# Mutating a minibinder against Oikopleura dioica flotillin

Target, flotillin from Oikopleura dioica: MGNIVVAGPNEVVVVSGGCVKKDSTYVVGGSAWKTWCVSQSHRMSLEVMTLLPSVTSCETLKGVPMNVRAVAQVRIKHEIEHLKKACEQFLGKKPHEIEEIIINTFAGHLRGICGGLEVEDLYRNRERFAQSVIEEAAPDAEKMGLEILSFTYKRPHRRKRVP

Starting minibinder: DNYSTTIAQLNDKIYRVTAPANSPEARKVKDAFIKAWSDDDDDLDDEDLEEKLKRPILEAGIKIEESQ

A model of the two together, with the target as the first chain:
């Protein structure tokens, strides 16, 4: 016995298992059949997510501790190849777990690029820094099926010396 | 049916603001967060930033989900 599962225009429903052929079925803005005995279905949002990563005590190349904040907008691409990648990374996880993975990935890239630059580079060439973060994040975004729609970098400030 | 999600890191915590995409109140909160993160003249630490953002959230009647 089975049910019809329906996906909205900005979500994907992944139907796996059952009598359907070897791989999972991916539905965006449609319906699919889910068999009772072995099929499972999972939903993931394809809406744009706004990420506000903040990295504290990020050390620059010379060891100067800085705080870095940024705004990124990302989404899972609707194309089947990217949906498969997103599912490989995120299937079975709750939405908040997925969101934490994504924002922590971007925070890690911010920290890494900050560690390769001097303080003056961070202040004087904000567009180049933003592009560098996008370029460094692109492989991980591709592995997760994400596209980066925008990235805005706030000028970093030094951590106050008195805690 | 459509929801907009904004995720912010503050004080080593992750805050989620999820609201219907067409909500004017949610849009105001999202804009306040984005402005606070992108404002170059603002040298606030995380505690001061949380205080600055409390007012737009309360005015909008939106709950922020804190992740552990």
């Amino acid at each position: 016995m089975g049910n019809i599962v329906v996906a909205g225009p900005n979500e994907v429903v992944v139907v796996s298992g059952g009598c359907v052929k070897k791989d999972s079925t991916y539905v965006v803005g449609g319906s699919a059949w889910k068999t009772w005995c072995v099929s499972q279905s999972h939903r993931m949002s394809l809406e744009v997510m706004t990420l506000l990563p903040s990295v504290t005590s990020c050390e620059t190349l010379k060891g100067v501790p800085m705080n870095v904040r940024a705004v990124a907008q990302v989404r899972i691409k609707h194309e089947i190849e990217h949906l498969k990648k997103a599912c490989e990374q995120f299937l079975g996880k709750k939405p908040h777990e997925i969101e934490e993975i994504i924002i922590n990935t971007f925070a890690g890239h911010l920290r890494g690029i900050c560690g390769g630059l001097e303080v003056e580079d961070l202040y004087r060439n904000r567009e180049r820094f933003a592009q560098s973060v996008i370029e460094e994040a692109a492989p991980d975004a591709e592995k997760m099926g994400l596209e980066i729609l925008s990235f805005t970098y706030k000028r970093p400030h030094r951590r106050k010396r008195v805690p | 049916d459509n929801y907009s999600t904004t995720i912010a890191q503050l004080n080593d915590k992750i805050y989620r603001v999820t609201a219907p995409a067409n909500s004017p109140e949610a849009r105001k909160v999202k804009d306040a967060f984005i402005k606070a993160w992108s404002d170059d003249d603002d040298d606030l630490d995380d505690e001061d930033l949380e205080e600055k953002l409390k007012r737009p959230i309360l005015e909008a009647g939106i709950k922020i989900e804190e992740s552990q």

All structures and binding outcomes here came from computation, and none was measured.

## Leucine 44 to tryptophan and leucine 49 to phenylalanine

The Trp44/Phe49 candidate was predicted to bind on par with the starting design, which remained the running best. Leu44, in a loop, had made a backbone hydrogen bond to the target's Arg69, and Leu49, in the second helix, had rested against the same arginine. Neither aromatic replacement kept a steady target contact, so those interactions seemed dispensable.

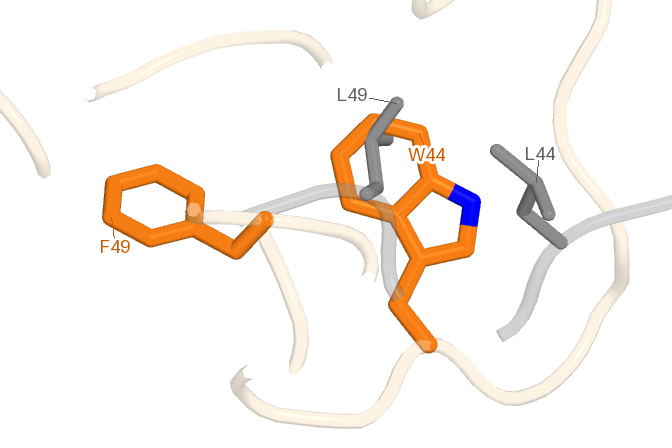
Leucine 44 to tryptophan and leucine 49 to phenylalanine, with old side chains in gray and new ones in orange; target residues, blue in close-ups, are too distant to appear. Here and below, any dashes link polar atoms that lie close in one sampled model; some don't hold up in repeat predictions, and the text doesn't count them.

## Alanine 8 to proline and aspartate 43 to isoleucine

All told, the Pro8/Ile43 candidate was expected to bind far more weakly, and no reliable complex emerged. Ala8 had touched the target's Leu52, and loop residue Asp43 its His157. Proline may have distorted the binder's first strand, which paired with the target's backbone, but the two mutations were not tested separately.

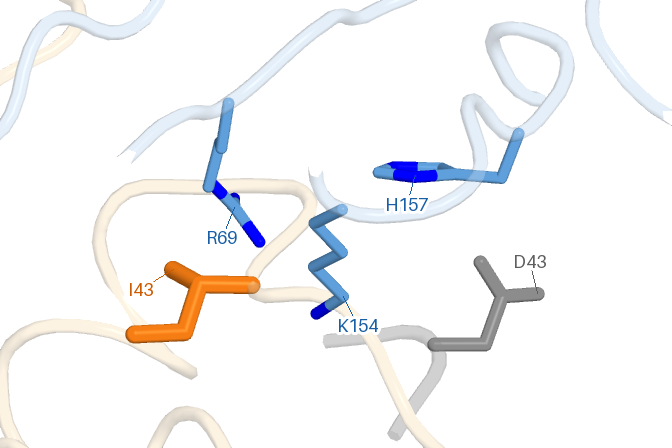
Aspartate 43 to isoleucine, overlaid on the earlier complex near the target's Arg69, Lys154 and His157.

## Tryptophan 37 to phenylalanine and serine 38 to methionine

With Phe37 and Met38 in the first helix, predicted affinity improved, and both were carried forward. Phenylalanine gave up tryptophan's hydrogen bonds to the backbone of the target's Leu52 and Pro53, but still packed against Leu52 and Arg69 and made a backbone hydrogen bond to the latter.

Ser38 had only grazed the target's Lys154, whereas methionine reached Arg69, Ala70, Val71, Tyr153 and Lys154. Its long, nonpolar side chain plausibly covered surface that serine could not, though the gain belonged to the pair.

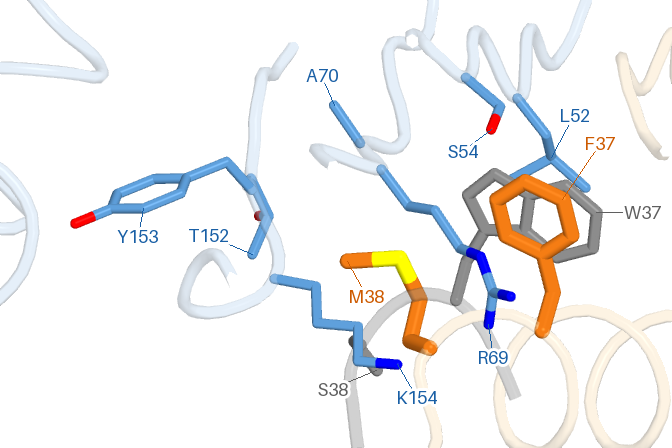
Tryptophan 37 to phenylalanine and serine 38 to methionine, beside the target's Leu52, Arg69, Tyr153 and Lys154.

## Arginine 16 to lysine and aspartate 40 to glutamate

In the model, Lys16 with Glu40 appeared neutral, and neither was kept. On the second strand, lysine preserved arginine's packing and salt bridge with the target's Glu99. In the loop, glutamate formed a salt bridge with the target's Arg155 where aspartate had made only glancing contacts, but the pair brought no net benefit.

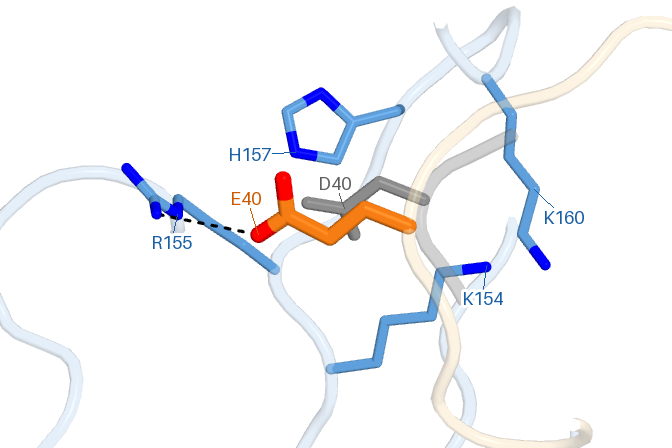
Aspartate 40 to glutamate, near the target's Lys154, Arg155 and His157.

## Phenylalanine 37 to isoleucine

In the Ile37 candidate, predicted binding was weaker than in the running best, so Phe37 stayed. Isoleucine still touched the target's Leu52 and Arg69, but the backbone hydrogen bond to Arg69 disappeared. A flat aromatic ring probably fitted this surface better than a shorter, branched side chain.

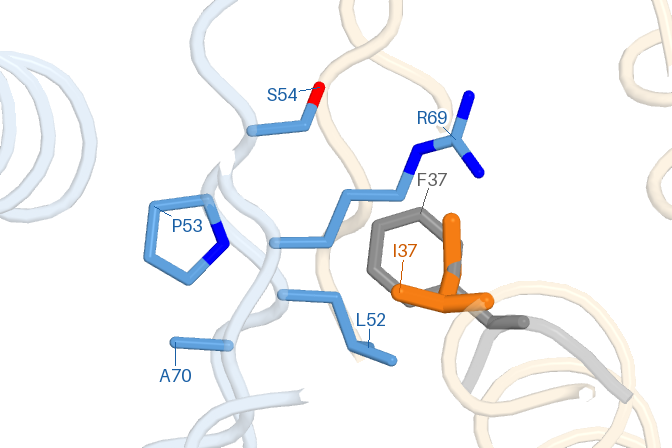
Phenylalanine 37 to isoleucine, beside the target's Leu52, Ser54 and Arg69.

## Tyrosine 3 to alanine and isoleucine 7 to lysine

Modelling Ala3 with Lys7 suggested much poorer binding, with no trustworthy placement on the target. Both lay in the first strand. Tyr3 had only brushed the target's Glu47, while Ile7 had made backbone hydrogen bonds to Thr50 and Leu52 and packed against Leu51, Glu99 and Ile103. Putting a charge into that partly nonpolar site was the likelier cause.

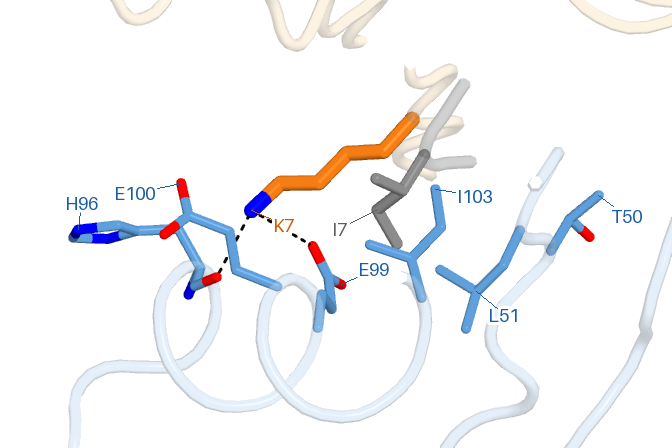
Isoleucine 7 to lysine, among the target's Leu51, Glu99 and Ile103.

## Tyrosine 3 to aspartate and methionine 38 to glutamate

The Asp3/Glu38 candidate was predicted to bind more loosely than the running best and was dropped. Position 3 stayed marginal, just reaching the target's Glu47. Glu38 kept contact with the target's Lys154 but lost methionine's packing on Arg69, Ala70, Val71 and Tyr153. Despite the positive charges nearby, this site seemed to prefer a nonpolar side chain.

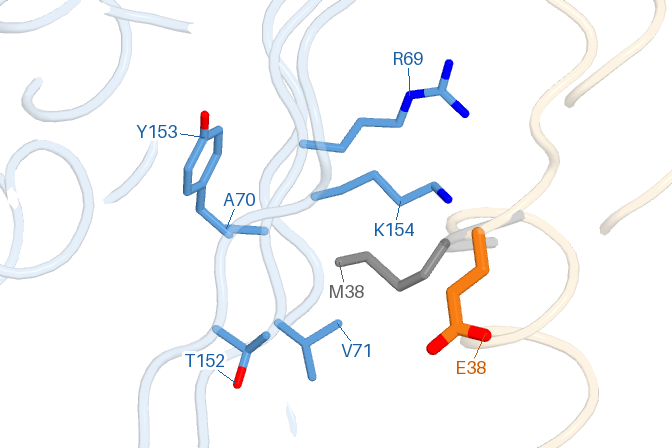
Methionine 38 to glutamate, near the target's Arg69, Val71, Tyr153 and Lys154.

## Isoleucine 14 to arginine and phenylalanine 33 to aspartate

Overall, the Arg14/Asp33 candidate was expected to bind far more weakly, and its position on the target was uncertain. Ile14, on the second strand, had leaned on the target's Glu100 and Ile103, and Phe33, in the first helix, on its Leu52. Each mutation replaced a hydrophobic contact with a charge, so either could have disrupted the interface or the binder's fold.

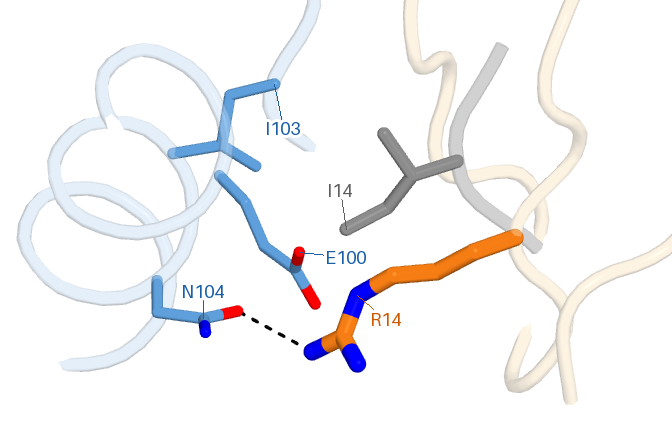
Isoleucine 14 to arginine, near the target's Glu100, Ile103 and Asn104.

## Phenylalanine 37 to tyrosine and aspartate 42 to arginine

With Tyr37 and Arg42, predicted affinity was maintained, and the running best stood. Tyrosine kept the packing on the target's Leu52 and Arg69, trading the backbone hydrogen bond to Arg69 for bonds to the backbone of Leu52 and Pro53. This suggested that the ring mattered more than any particular hydrogen bond. Loop position 42 hardly met the target with either charge.

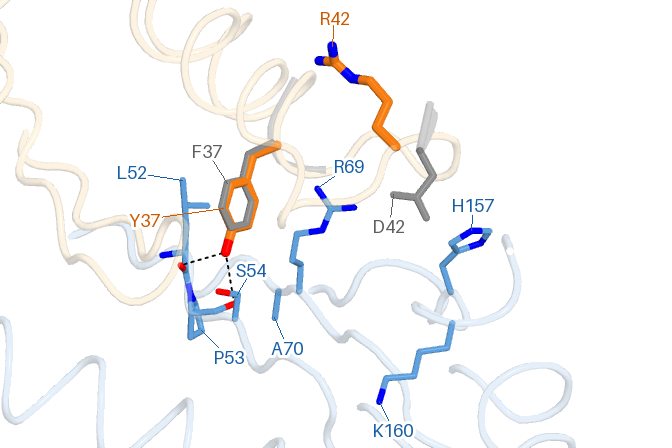
Phenylalanine 37 to tyrosine and aspartate 42 to arginine, with the target's Leu52, Pro53, Arg69 and His157.

## Asparagine 2 to aspartate and aspartate 40 to asparagine

Asp2 with Asn40 appeared to compromise modelled binding, and both were discarded. Near the binder's N-terminus, Asp2 gained a hydrogen bond to the target's Asn10 but brought a negative charge close to its Glu47. Asn40 still only skimmed the target's Lys154, now without a complementary charge. Either electrostatic change could have explained the loss.

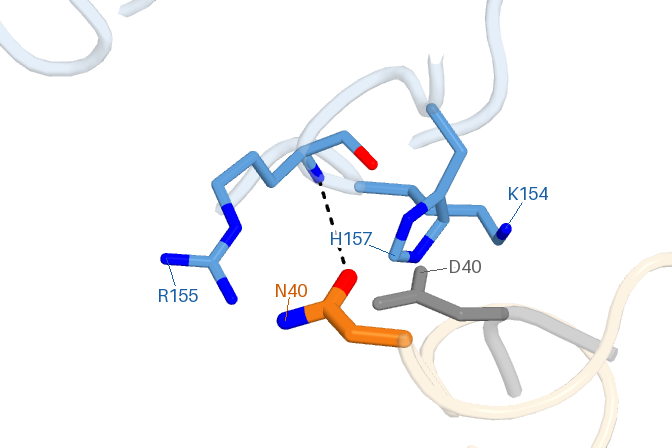
Aspartate 40 to asparagine, near the target's Lys154, Arg155 and His157.

## Alanine 8 to arginine and isoleucine 34 to methionine

In the Arg8/Met34 candidate, predicted binding was far weaker than in the running best, and no dependable complex formed. Ala8 and the first helix's Ile34 had both packed against the target's Leu52, with Ile34 also reaching Val71. A charge beside this hydrophobic cluster or a reshaped side chain within it might have been responsible.

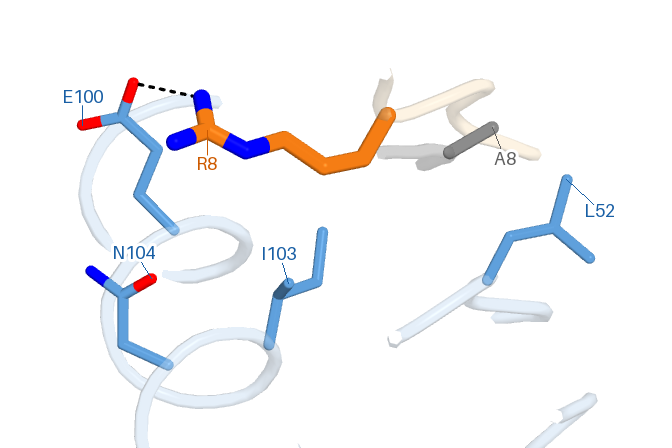
Alanine 8 to arginine, with the target's Leu52, Glu100 and Ile103.

## Phenylalanine 33 to methionine

Modelling Met33 suggested essentially unchanged binding, and Phe33 was retained. Methionine took over the contact with the target's Leu52, while the binder's Ile34 shifted from Leu52 to Thr50. Position 33 apparently needed hydrophobic bulk but not necessarily a ring.

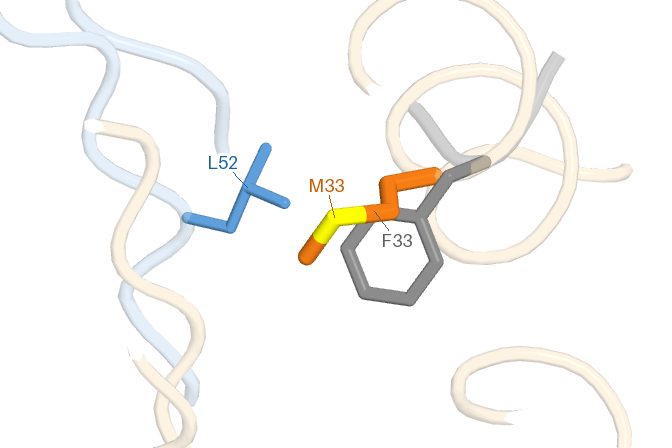
Phenylalanine 33 to methionine, against the target's Leu52.

## Glutamine 9 to histidine and serine 67 to histidine

The His9/His67 candidate was predicted to bind more tightly and became the running best. On the first strand, His9 kept glutamine's hydrogen bonds to the target's Leu52 backbone and Asn104, lost one to Ser54, and added packing on Asn104. On the third strand, position 67 exchanged a hydrogen bond to the target's Glu100 for packing on His96. Broader contact from either ring may have helped.

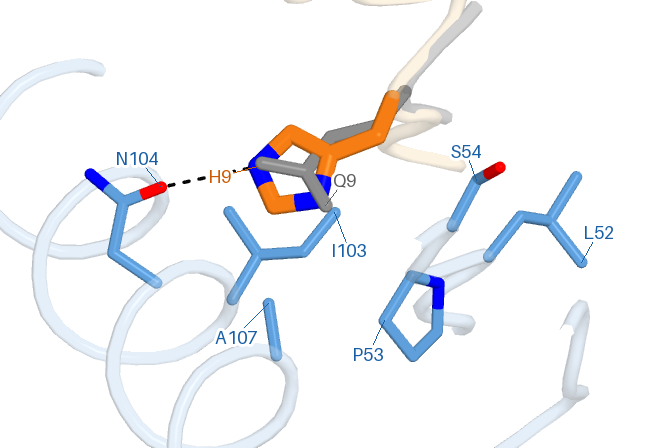
Glutamine 9 to histidine, among the target's Leu52, Pro53, Ile103 and Asn104.

## Histidine 9 to glutamine and methionine 38 to serine

All told, the Gln9/Ser38 candidate was expected to bind far more weakly, so His9 and Met38 stayed. Gln9 held its hydrogen bonds but stopped packing against the target's Pro53, Ser54 and Asn104. Ser38 lost methionine's whole patch except for a faint touch on the target's Lys154. The double reversion suggested that packing mattered, without showing which position mattered more.

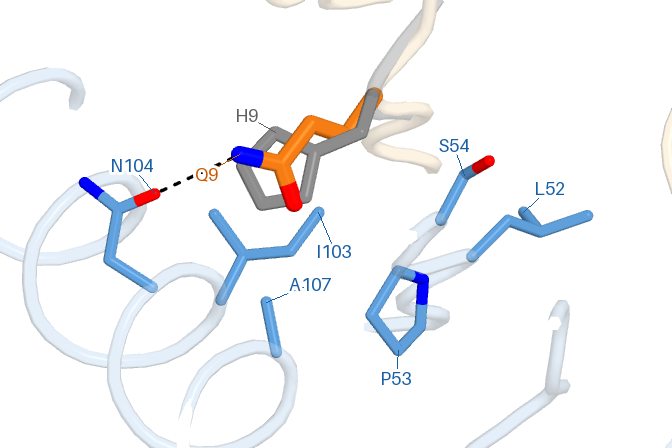
Histidine 9 to glutamine, with the target's Pro53, Ser54, Ile103 and Asn104.

## Alanine 8 to tyrosine and arginine 16 to asparagine

With Tyr8 and Asn16, predicted affinity held steady, and neither was adopted. Tyrosine packed on the target's Leu52 as alanine had, so bulk alone seemed an unlikely explanation for the earlier losses involving position 8. Asn16 replaced the salt bridge to the target's Glu99 with hydrogen bonds to His96 and Glu99, suggesting that a neutral polar group could serve there.

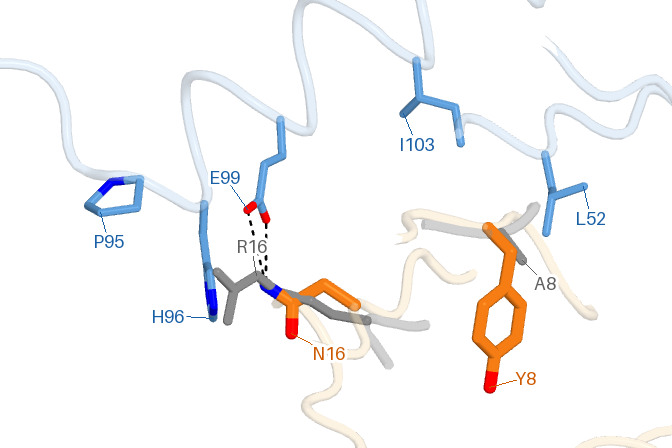
Alanine 8 to tyrosine and arginine 16 to asparagine, near the target's Leu52, His96 and Glu99.

## Aspartate 40 to glutamate

On its own, Glu40 appeared to boost modelled binding, and it was carried forward. Aspartate had formed a salt bridge with the target's Lys154. The longer glutamate still packed on Lys154, but formed its salt bridge with Arg126 and added a backbone hydrogen bond to His157. The same mutation had made no difference alongside Lys16 in an earlier design, so its benefit probably depended on context.

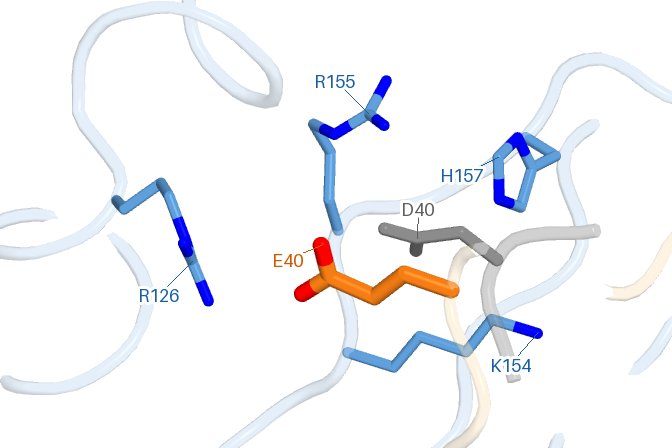
Aspartate 40 to glutamate, among the target's Arg126, Lys154, Arg155 and His157.

## Aspartate 41 to glutamate and aspartate 42 to glutamate

In the Glu41/Glu42 candidate, predicted binding was about as strong as in the running best, which was retained. Neither loop position had engaged the target firmly, and neither did afterward. The binder's neighboring Asp43 gained salt bridges to the target's Arg69 and Lys154, to no evident advantage.

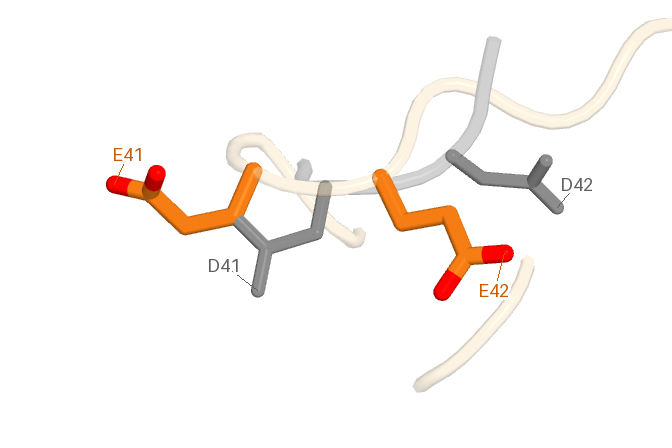
Aspartates 41 and 42 to glutamate, with no target residue near enough to be drawn.

## Isoleucine 14 to phenylalanine and leucine 53 to methionine

Modelling Phe14 with Met53 suggested better binding, and both were kept. In the running best, Ile14 had packed only on the target's Glu100, whereas the larger ring covered Ile103 as well. The binder's Thr5 also gained a hydrogen bond to the target's Glu99, though its Ile7 lost contact with Ile103. Position 53, in the second helix, made no steady target contact before or after, so Phe14 was the likelier contributor, although it was never isolated.

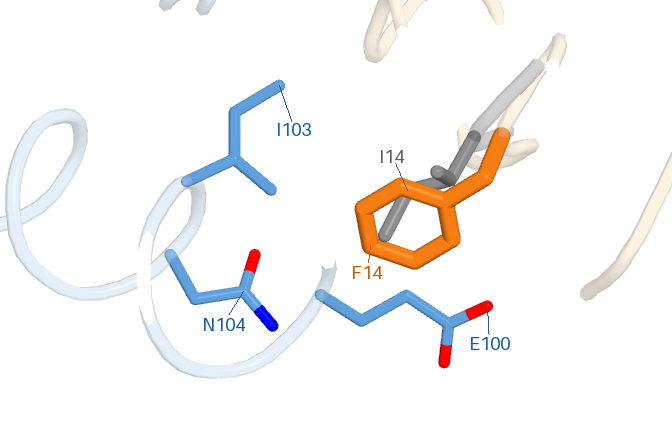
Isoleucine 14 to phenylalanine, beside the target's Glu100, Ile103 and Asn104.

## The resulting design

That candidate was the overall best, with a confidently modelled interface and far better predicted binding than the start. It carried the mutations to His9, Phe14, Phe37, Met38, Glu40, Met53 and His67.

Final minibinder: DNYSTTIAHLNDKFYRVTAPANSPEARKVKDAFIKAFMDEDDDLDDEDLEEKMKRPILEAGIKIEEHQ

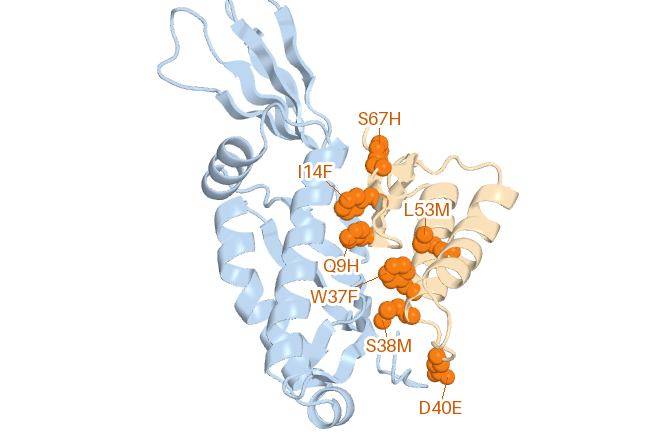
The whole final complex, with the target in pale blue, the binder in pale orange and side chains that differ from the start as orange spheres.

## What this target wants from a binder

The predictions favored a binder strand, Thr5 through His9, paired with the backbone of the target's Thr50 and Leu52. Beside it, they favored hydrophobic Ile7 and Phe14 against the target's Leu51 and the helix bearing Glu99, Glu100 and Ile103. Histidines at binder positions 9 and 67 helped as a pair, and position 16 accepted a basic or neutral polar partner for the target's Glu99.

On the binder's first helix, they favored nonpolar residues at 33 and 34 over the target's Leu52 and Val71, an aromatic ring at 37 against Leu52 and Arg69, and methionine at 38 reaching Val71, Tyr153 and Lys154. Glutamate suited loop position 40, although its contacts did not persist in the final model.

The changes to avoid, mostly inferred from paired mutations, were charges at binder positions 7, 8, 14, 33 or 38, proline in the pairing strand, isoleucine at 37, serine at 38 and an acid facing the target's Glu47. Across these predictions, well-fitted packing seemed a more dependable guide than extra salt bridges.